User: What surface does this nanobody cover on its target, a DNA-directed DNA polymerase from Nostocaceae?

Target: MQIANCYVQANRVRKSIGAETSFAQDLSDVGQMLQELEQITKIVEQRLDQHETRGRTLTLKVKFSDYHQITRSKTMLAPISELSTIFEIAKALFESIDLENRSIRLLGISLSNLDNAKQTQAIQLPLFQNGNIIF

Starting nanobody: QVQLVESGGGLVQAGGSLRLSCAASGITGIFYAMGWYRQAPGKERELVAGIASRSGSAYYADSVKGRFTISRDNAKNTVYLQMNSLKPEDTAVYYCAAQESIFSDYFYWGQGTQVTVSS

In silico complex, binder last:
């Protein structure tokens, strides 16, 4: 089903805003992983502010050194307002993952179920993979 | 035990208004967020509005923006949904939902209250 729905419905309310970082060297230190997660969180929060929106669903993406990828999500009843709350949820999701002594190649965070009250949605283009892919 | 009890539903003419209430009991403190879902016959349950307890930040579905207002009274652990300019497509069972913390794996749900908007 591709079309008609796109004009009025799901496409307009399904936007997400996120950021992810691929590491030149896979990370094996959890402290460093959390530092990178915090930086990604700041980028995402800045982008949410720029678009004057907040999301209700936070999705964490982790890609391991063997290219296996997992995601974990948390959905809230209200928009996630604060940078610290975004990070606390992302950190809790990350800590729920058994790394099994694997290194990680990519970390990402996205916010979806956006509150588009001020709307005029922005369509993002991917930037260079030189650290961040911004949605 | 946490309980959510909705009230305020009923039958109303298109263009009319209703105010739903959802009172929560069985919790010490306040929920992180509360909100309203609705489900029309044959459709999936959808979030209509939600509000964060401390910040007051609110979410509204596009279909209800400008017509519905969510509000809350932390002292009573109660959330309200003021529904104005009602349309027949707003007909549904409305469910209160509550999220205890940012780490909760599930929401608490009320039993639902019927809202019927006649043309």
């Amino acid at each position: 089903m591709q079309i008609a729905n796109c004009y009025v419905q799901a496409n307009r309310v399904r936007k997400s805003i996120g950021a992810e970082t691929s590491f030149a060297q896979d990370l094996s230190d959890v402290g460093q992983m959390l530092q990178e997660l915090e930086q990604i969180t700041k980028i995402v929060e800045q982008r949410l502010d720029q678009h004057e929106t907040r999301g209700r669903t936070l999705t964490l993406k982790v890609k391991f050194s063997d290219y296996h990828q997992i995601t974990r999500s948390k959905t809230m009843l209200a928009p996630i307002s604060e940078l610290s709350t975004i990070f606390e949820i992302a950190k809790a999701l990350f800590e729920s993952i058994d790394l099994e002594n694997r290194s990680i190649r990519l970390l990402g965070i996205s916010l979806s179920n956006l509150d588009n009250a001020k709307q005029t949605q922005a369509i993002q283009l991917p930037l260079f993979q030189n650290g961040n892919i911004i949605f | 035990q946490v309980q959510l009890v909705e009230s305020g539903g009923g039958l109303v003419q298109a263009g009319g208004s209703l105010r739903l209430s959802c009172a929560a009991s069985g919790i010490t403190g306040i929920f992180y967020a509360m909100g309203w879902y609705r489900q029309a016959p044959g459709k999936e349950r959808e979030l209509v509005a939600g509000i964060a307890s401390r910040s007051g930040s609110a979410y509204y579905a596009d279909s209800v923006k400008g017509r519905f207002t969510i509000s809350r009274d932390n002292a009573k652990n109660t959330v309200y949904l003021q529904m104005n300019s009602l349309k027949p497509e707003d007909t549904a069972v409305y469910y209160c939902a509550a999220q205890e913390s940012i780490f909760s794996d599930y929401f608490y749900w009320g039993q639902g209250t019927q809202v019927t908007v006649s043309s």

Reply: It covers a strand running into a loop, target K74 to P79, along with a helix bearing T85, E88, I89 and A92, and a patch around R56 and D115. Binder Y32 and I102 lie against target M76, while A33, Y37, A97, Q99 and F107 gather around target L77. Binder D105 forms a salt bridge with target K74. Numbering is sequential along each chain, rather than following an antibody scheme. Every structure and binding outcome here is a prediction, not a measurement.

User: The first step makes S57D and A58T in CDR2. What happens?

Reply: Predicted affinity is about unchanged, so the starting design remains the running best. S57 only grazes the target, whereas D57 forms a salt bridge with target R54 and a hydrogen bond to target S81. Position 58 stays peripheral. The new bonds bring no net gain, perhaps because exposed polar groups already interact well with water.

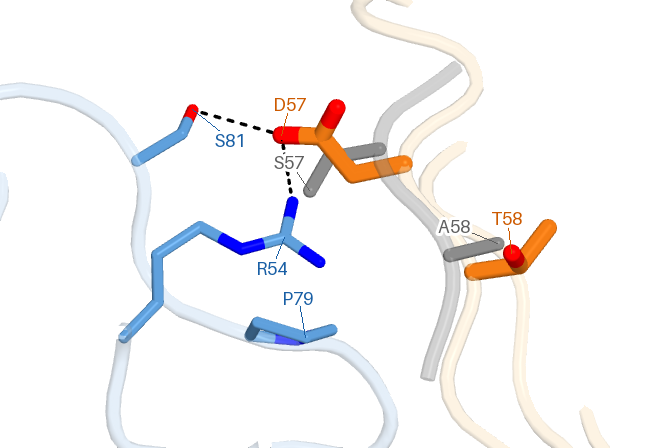
S57D and A58T near target R54, P79 and S81, with old side chains gray, new ones orange and target residues blue. Only one of the repeated predictions is pictured each time, with dashes for its possible hydrogen bonds; the description keeps to bonds found in a majority of the models.

User: What about A52W and A58I in CDR2, with F107S in CDR3?

Reply: The modelled interface deteriorates sharply, and the variant has no reliable placement. Two alanines at the edge of contact become bulky, while serine removes the ring resting against target L77. Crowding or lost packing could be responsible.

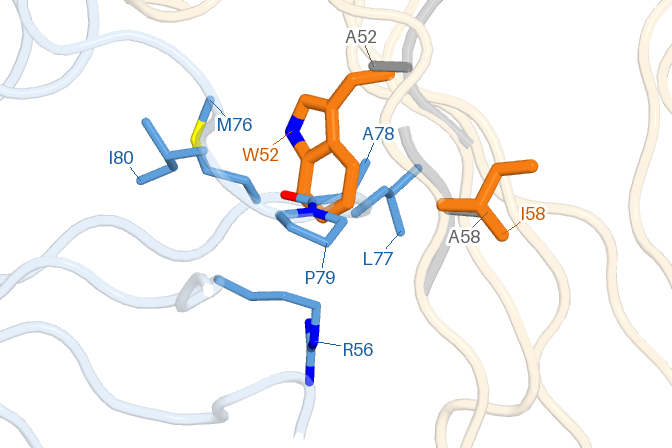
A52W and A58I overlaid on the earlier pose, near target R56 and M76 to I80.

User: And A58S with F107R?

Reply: Predicted binding is stronger, and this becomes the running best. R107 keeps the contact with target L77 and adds a hydrogen bond to the backbone of target T75. Arginine plausibly suits this spot because its hydrocarbon stem can lie against leucine while its tip reaches a carbonyl. S58 remains marginal, though its share is not isolated. The gain comes despite binder A97 losing its packing with target L77, and binder S104 its backbone bond to target K74.

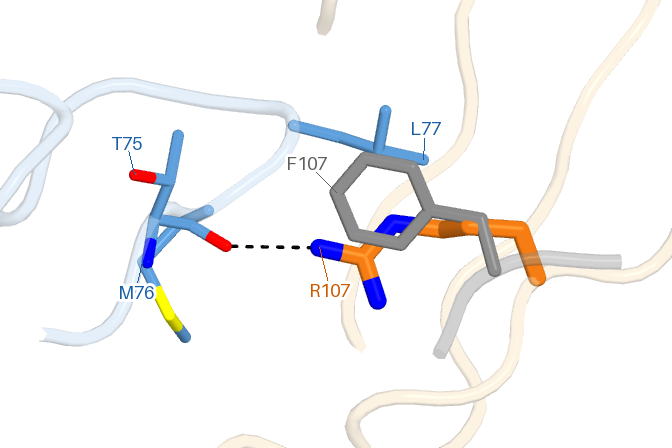
F107R beside target T75, M76 and L77.

User: How do S55T and Y59W, both in CDR2, fare?

Reply: Predicted affinity falls, so the pair is dropped. Position 55 loses its faint contact with target S81. W59 lies against target R56 and P79, as the tyrosine does in the running best, and also reaches target D115. These contacts do not explain the decline.

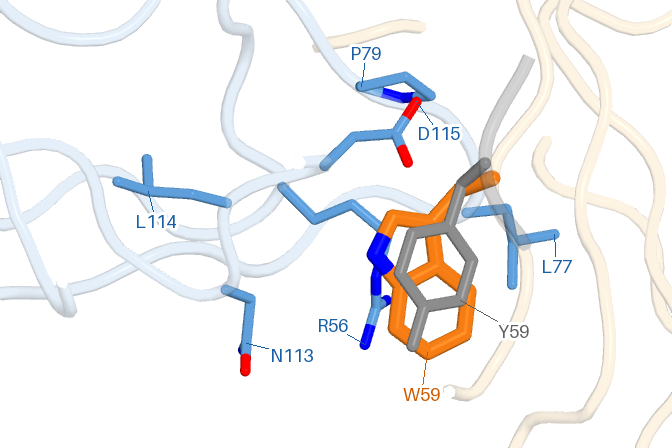
Y59W among target R56, L77, P79 and N113 to D115.

User: Next is M34I in CDR1, I51W and S57Y in CDR2, and F103E in CDR3.

Reply: Predicted binding is much weaker, with no trustworthy pose. The first three positions only skim the target, and two receive large rings. F103 rests against target A92, and glutamate there would put a negative charge near target E88. Repulsion is plausible, but four simultaneous changes obscure the cause.

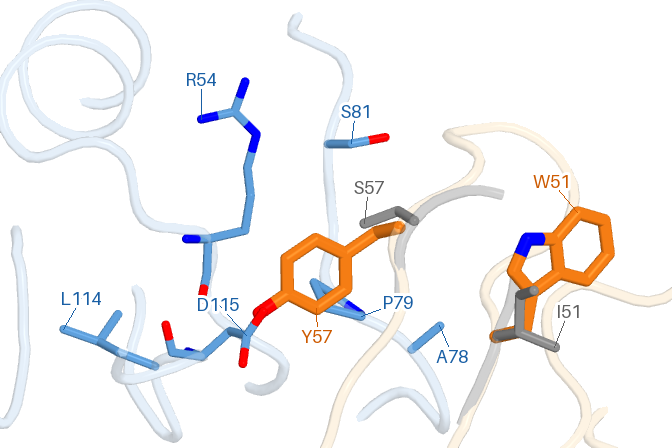
S57Y and I51W overlaid on the earlier pose, near target R54, A78, P79, S81, L114 and D115.

User: What comes of A52G and Y59W in CDR2, plus E100R in CDR3?

Reply: The modelled interface improves, and all three carry forward. W59 lies against target R56, P79 and D115, and this time hydrogen-bonds to the backbone at target N113 and L114. Binder S57 now meets target P79 and bonds to S81, although binder I102 leaves target M76. G52 only brushes target A78, and position 100 makes no lasting contact either way. Since Y59W also appears in a weaker variant, its value probably depends on its company. Glycine may let CDR2 settle differently.

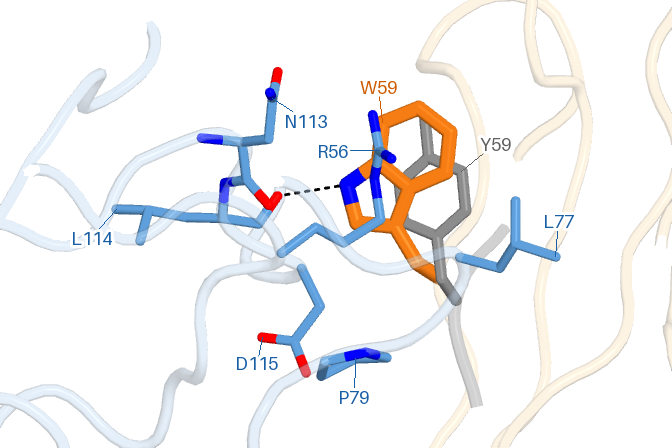
Y59W with target R56, L77, P79 and N113 to D115.

User: Suppose the next step makes S58H in CDR2, and A98P and F103A in CDR3?

Reply: Predicted affinity falls steeply, and the pose becomes uncertain. Alanine removes the ring lying against target E88 and A92. Proline could distort the base of CDR3 near target L77, while histidine enlarges a marginal position near target P79. Any of these might contribute.

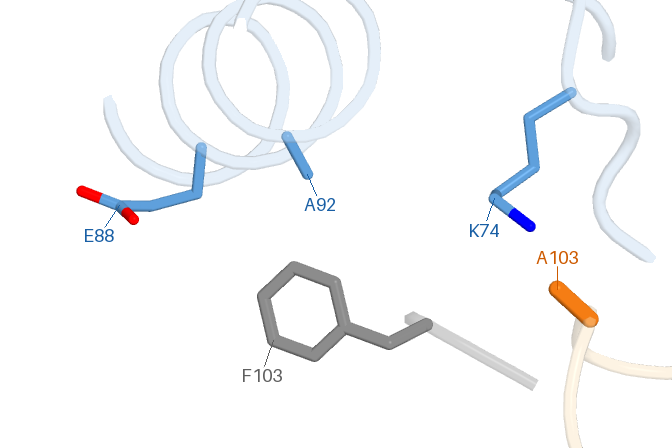
F103A overlaid on the earlier pose, by target K74, E88 and A92.

User: And S55A in CDR2, with A97L, I102R and D105S in CDR3?

Reply: The modelled interface deteriorates greatly, and no dependable complex emerges. I102 fits against target T85 and I89, a likely poor home for arginine's charge, and serine cannot reproduce the salt bridge from D105 to target K74. Positions 55 and 97 have only faint contacts to lose, though leucine adds bulk near target L77.

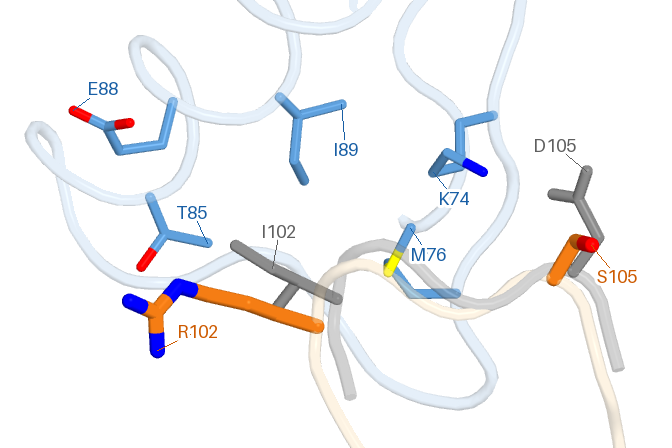
I102R and D105S overlaid on the earlier pose, near target K74, M76, T85, E88 and I89.

User: What about G52I in CDR2 and I102Y in CDR3?

Reply: Predicted binding is far weaker, and the nanobody's placement is unreliable. Isoleucine adds a branched side chain next to target A78, and tyrosine puts a long ring where I102 meets target T85 and I89. Either could be a poor fit.

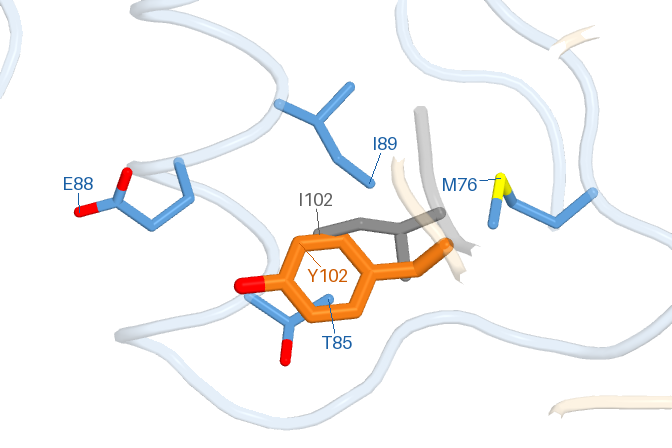
I102Y near target M76, T85, E88 and I89.

User: Then comes S55T in CDR2, with A98L, S101N and F103Y in CDR3.

Reply: Predicted affinity rises, giving a new running best with all four. Y103 keeps the backbone hydrogen bond to target K74 and the contact with A92, though it no longer lies against E88. T55 and L98 only graze the target, and position 101 still has no stable contact. The gains appear elsewhere: binder R54 forms a salt bridge with target E82, and binder I102 returns to target M76. That suggests a subtle reseating of the loops, which cannot be credited to one substitution.

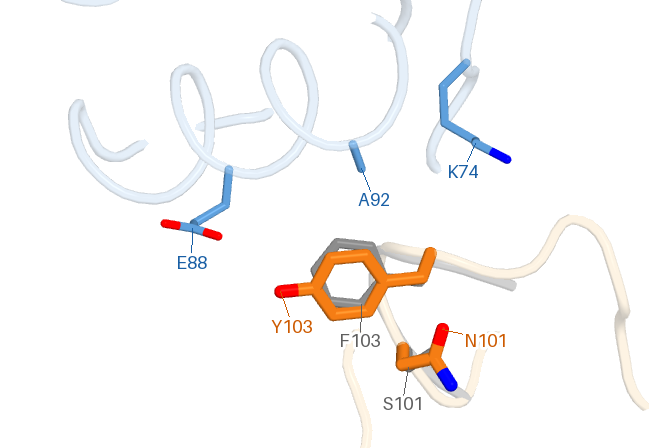
F103Y and S101N with target K74, E88 and A92.

User: How does CDR3 respond to Y103D and S104K?

Reply: The modelled interface deteriorates badly. D103 retains only faint contact with target K74 and A92, and the backbone bond to K74 passes to binder K104. Binder S57 also loses its bond to target S81, and W59 its bond to target N113. New contacts, including binder A33 with target L77, do not compensate. Losing the ring may unsettle the whole fit.

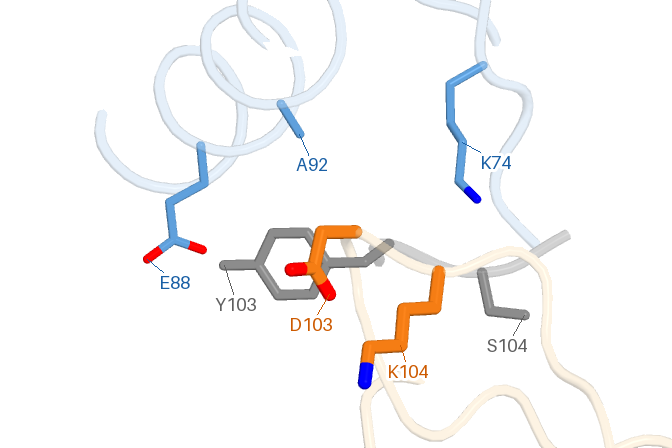
Y103D and S104K by target K74, E88 and A92.

User: What of G35R in CDR1, S58T in CDR2 and Y103N in CDR3?

Reply: Predicted affinity falls a long way, with no convincing pose. Arginine may crowd the space glycine leaves beside target L77, and asparagine gives up the ring against target A92. Threonine seems a milder change, since it is also present at 58 in the neutral first step.

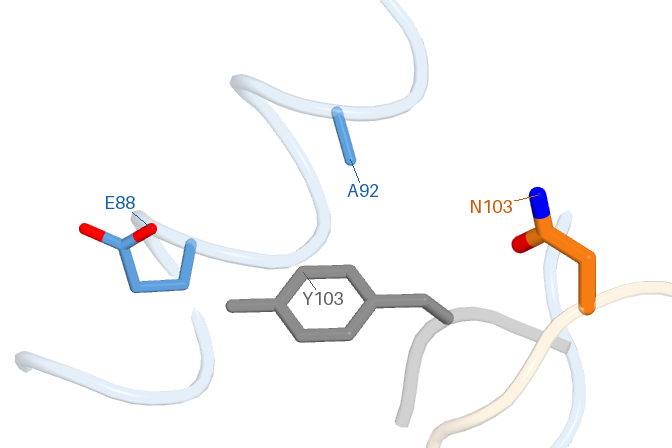
Y103N overlaid on the earlier pose, near target E88 and A92.

User: And Y32F in CDR1 together with Y103D?

Reply: Predicted binding is much weaker. F32 keeps target M76 and reaches A78 and I80, but without the hydroxyl it loses the hydrogen bond to the backbone of target P79. D103 gives up its hold on target K74 and A92 and sits close to the like-charged E88. Every variant with an acid at 103 fares poorly, which fits repulsion or lost packing, though each carries other changes.

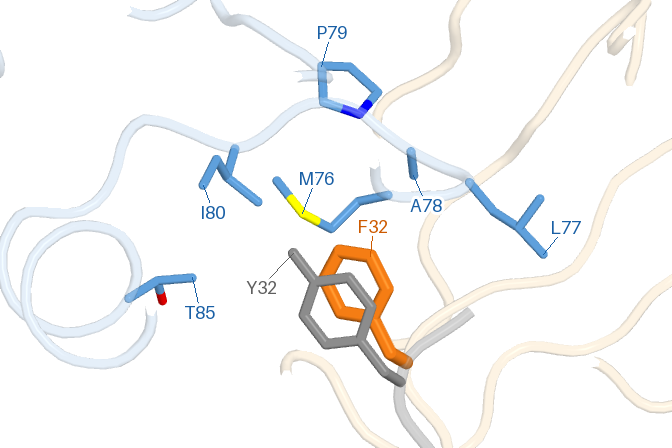
Y32F among target M76 to I80 and T85.

User: What follows from S58A and W59Y in CDR2, with Q99E in CDR3?

Reply: The modelled interface deteriorates markedly. Y59 keeps target R56 and P79 but loses D115 and the backbone bonds to N113 and L114. A58 stays peripheral. E99 preserves glutamine's contacts with target M76 and L77, including the backbone bond, but may pay for placing a charge between greasy side chains. Binder S57 and Y103 also lose their hydrogen bonds, though S104 gains one to target K74.

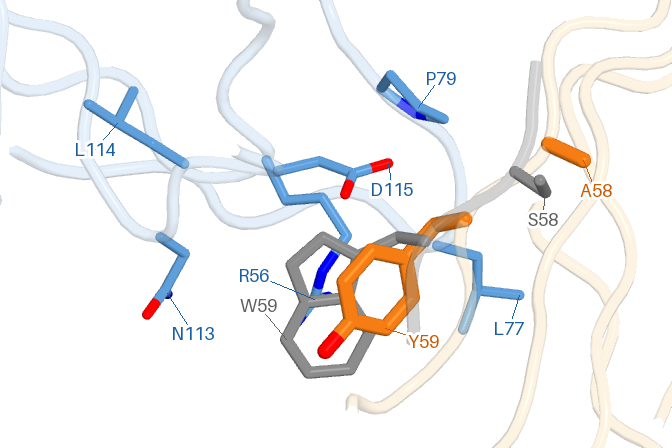
W59Y and S58A near target R56, L77, P79 and N113 to D115.

User: What about Y32I in CDR1, with G50R and I51L in CDR2?

Reply: Predicted affinity falls heavily, leaving the pose in doubt. Isoleucine offers neither tyrosine's ring for target M76 nor its hydroxyl for the P79 backbone. Positions 50 and 51 skim target L77 and A78, where arginine may be hard to accommodate.

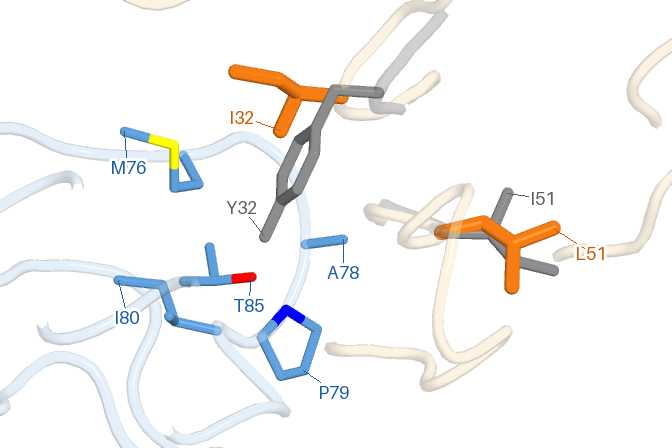
Y32I and I51L overlaid on the earlier pose, by target M76, A78, P79, I80 and T85.

User: And W59Y with R107F, which restores two starting residues?

Reply: Predicted binding is far weaker. Both rings still pack, Y59 against target R56 and P79, and F107 against target L77. However, the backbone bonds to target N113, L114 and T75 disappear, as does the D115 contact. Binder A33 gains target L77 and S104 bonds to target K74, without making up the loss. This supports the value of W59 and R107 as a pair, without dividing the credit.

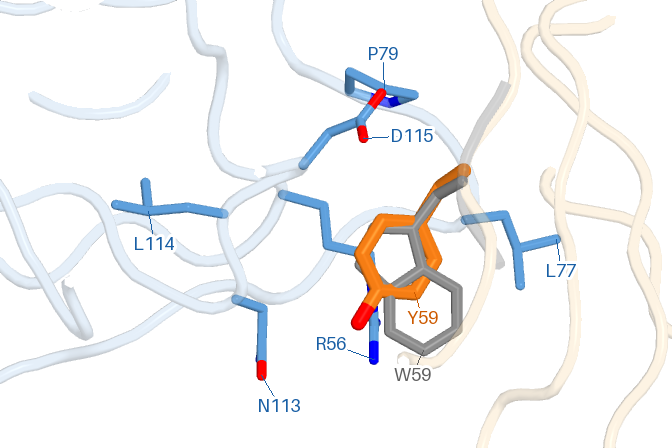
W59Y beside target R56, L77, P79 and N113 to D115.

User: How about G50S and G52L in CDR2, with A97S and R107G in CDR3?

Reply: Predicted affinity falls, and the running best stands. S50 gains a hydrogen bond to the backbone of target L77, and L52 rests against target A78, so a larger residue can fit at 52. S97 stays marginal. But G107 abandons target T75 and L77, binder W59 loses target R56, and binder S57 trades target P79 and S81 for R54. The losses apparently outweigh the additions.

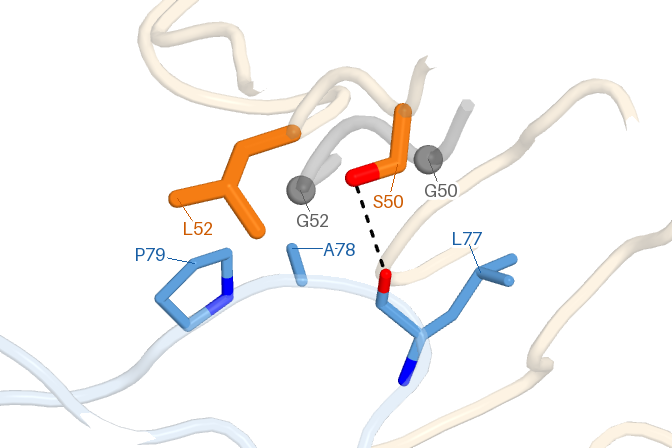
G50S and G52L near target L77, A78 and P79.

User: Which design is best overall?

Reply: The one from the tenth step, which carries A52G, S55T, A58S, Y59W, A98L, E100R, S101N, F103Y and F107R. Its predicted binding is much stronger than the starting design's, and its interface is modelled with confidence.

Final nanobody: QVQLVESGGGLVQAGGSLRLSCAASGITGIFYAMGWYRQAPGKERELVAGIGSRTGSSWYADSVKGRFTISRDNAKNTVYLQMNSLKPEDTAVYYCALQRNIYSDYRYWGQGTQVTVSS

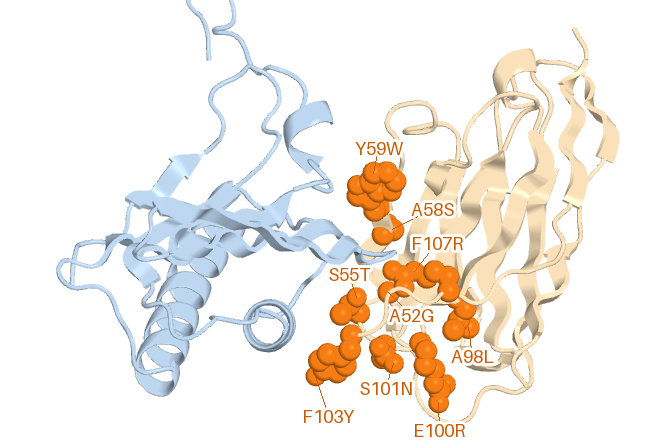
The whole final complex, with the target pale blue, the binder pale orange and side chains that differ from the start as orange spheres.

User: So what does this target want from a binder?

Reply: The predictions favor side chains that both pack and hydrogen-bond to the target's exposed backbone. Binder Y32, Q99 and R107 do this around target M76 and L77, supported by framework Y37. W59 does it at the patch spanning target R56, P79 and N113 to D115, with framework L47 also against R56.

Along the target helix, they favor a compact hydrophobic residue at binder 102 and an aromatic ring at 103. At the rim, binder D105 pairs with target K74, binder R54 with target E82, and binder S57 with target S81.

They disfavor acidic or small residues at 103, bulkier residues at 102, large additions at 35 and 50 to 52, and giving up the hydrogen-bonding groups at 32, 59 and 107. Because every step combines substitutions, these preferences are inferences, and a new contact alone does not guarantee a higher predicted affinity.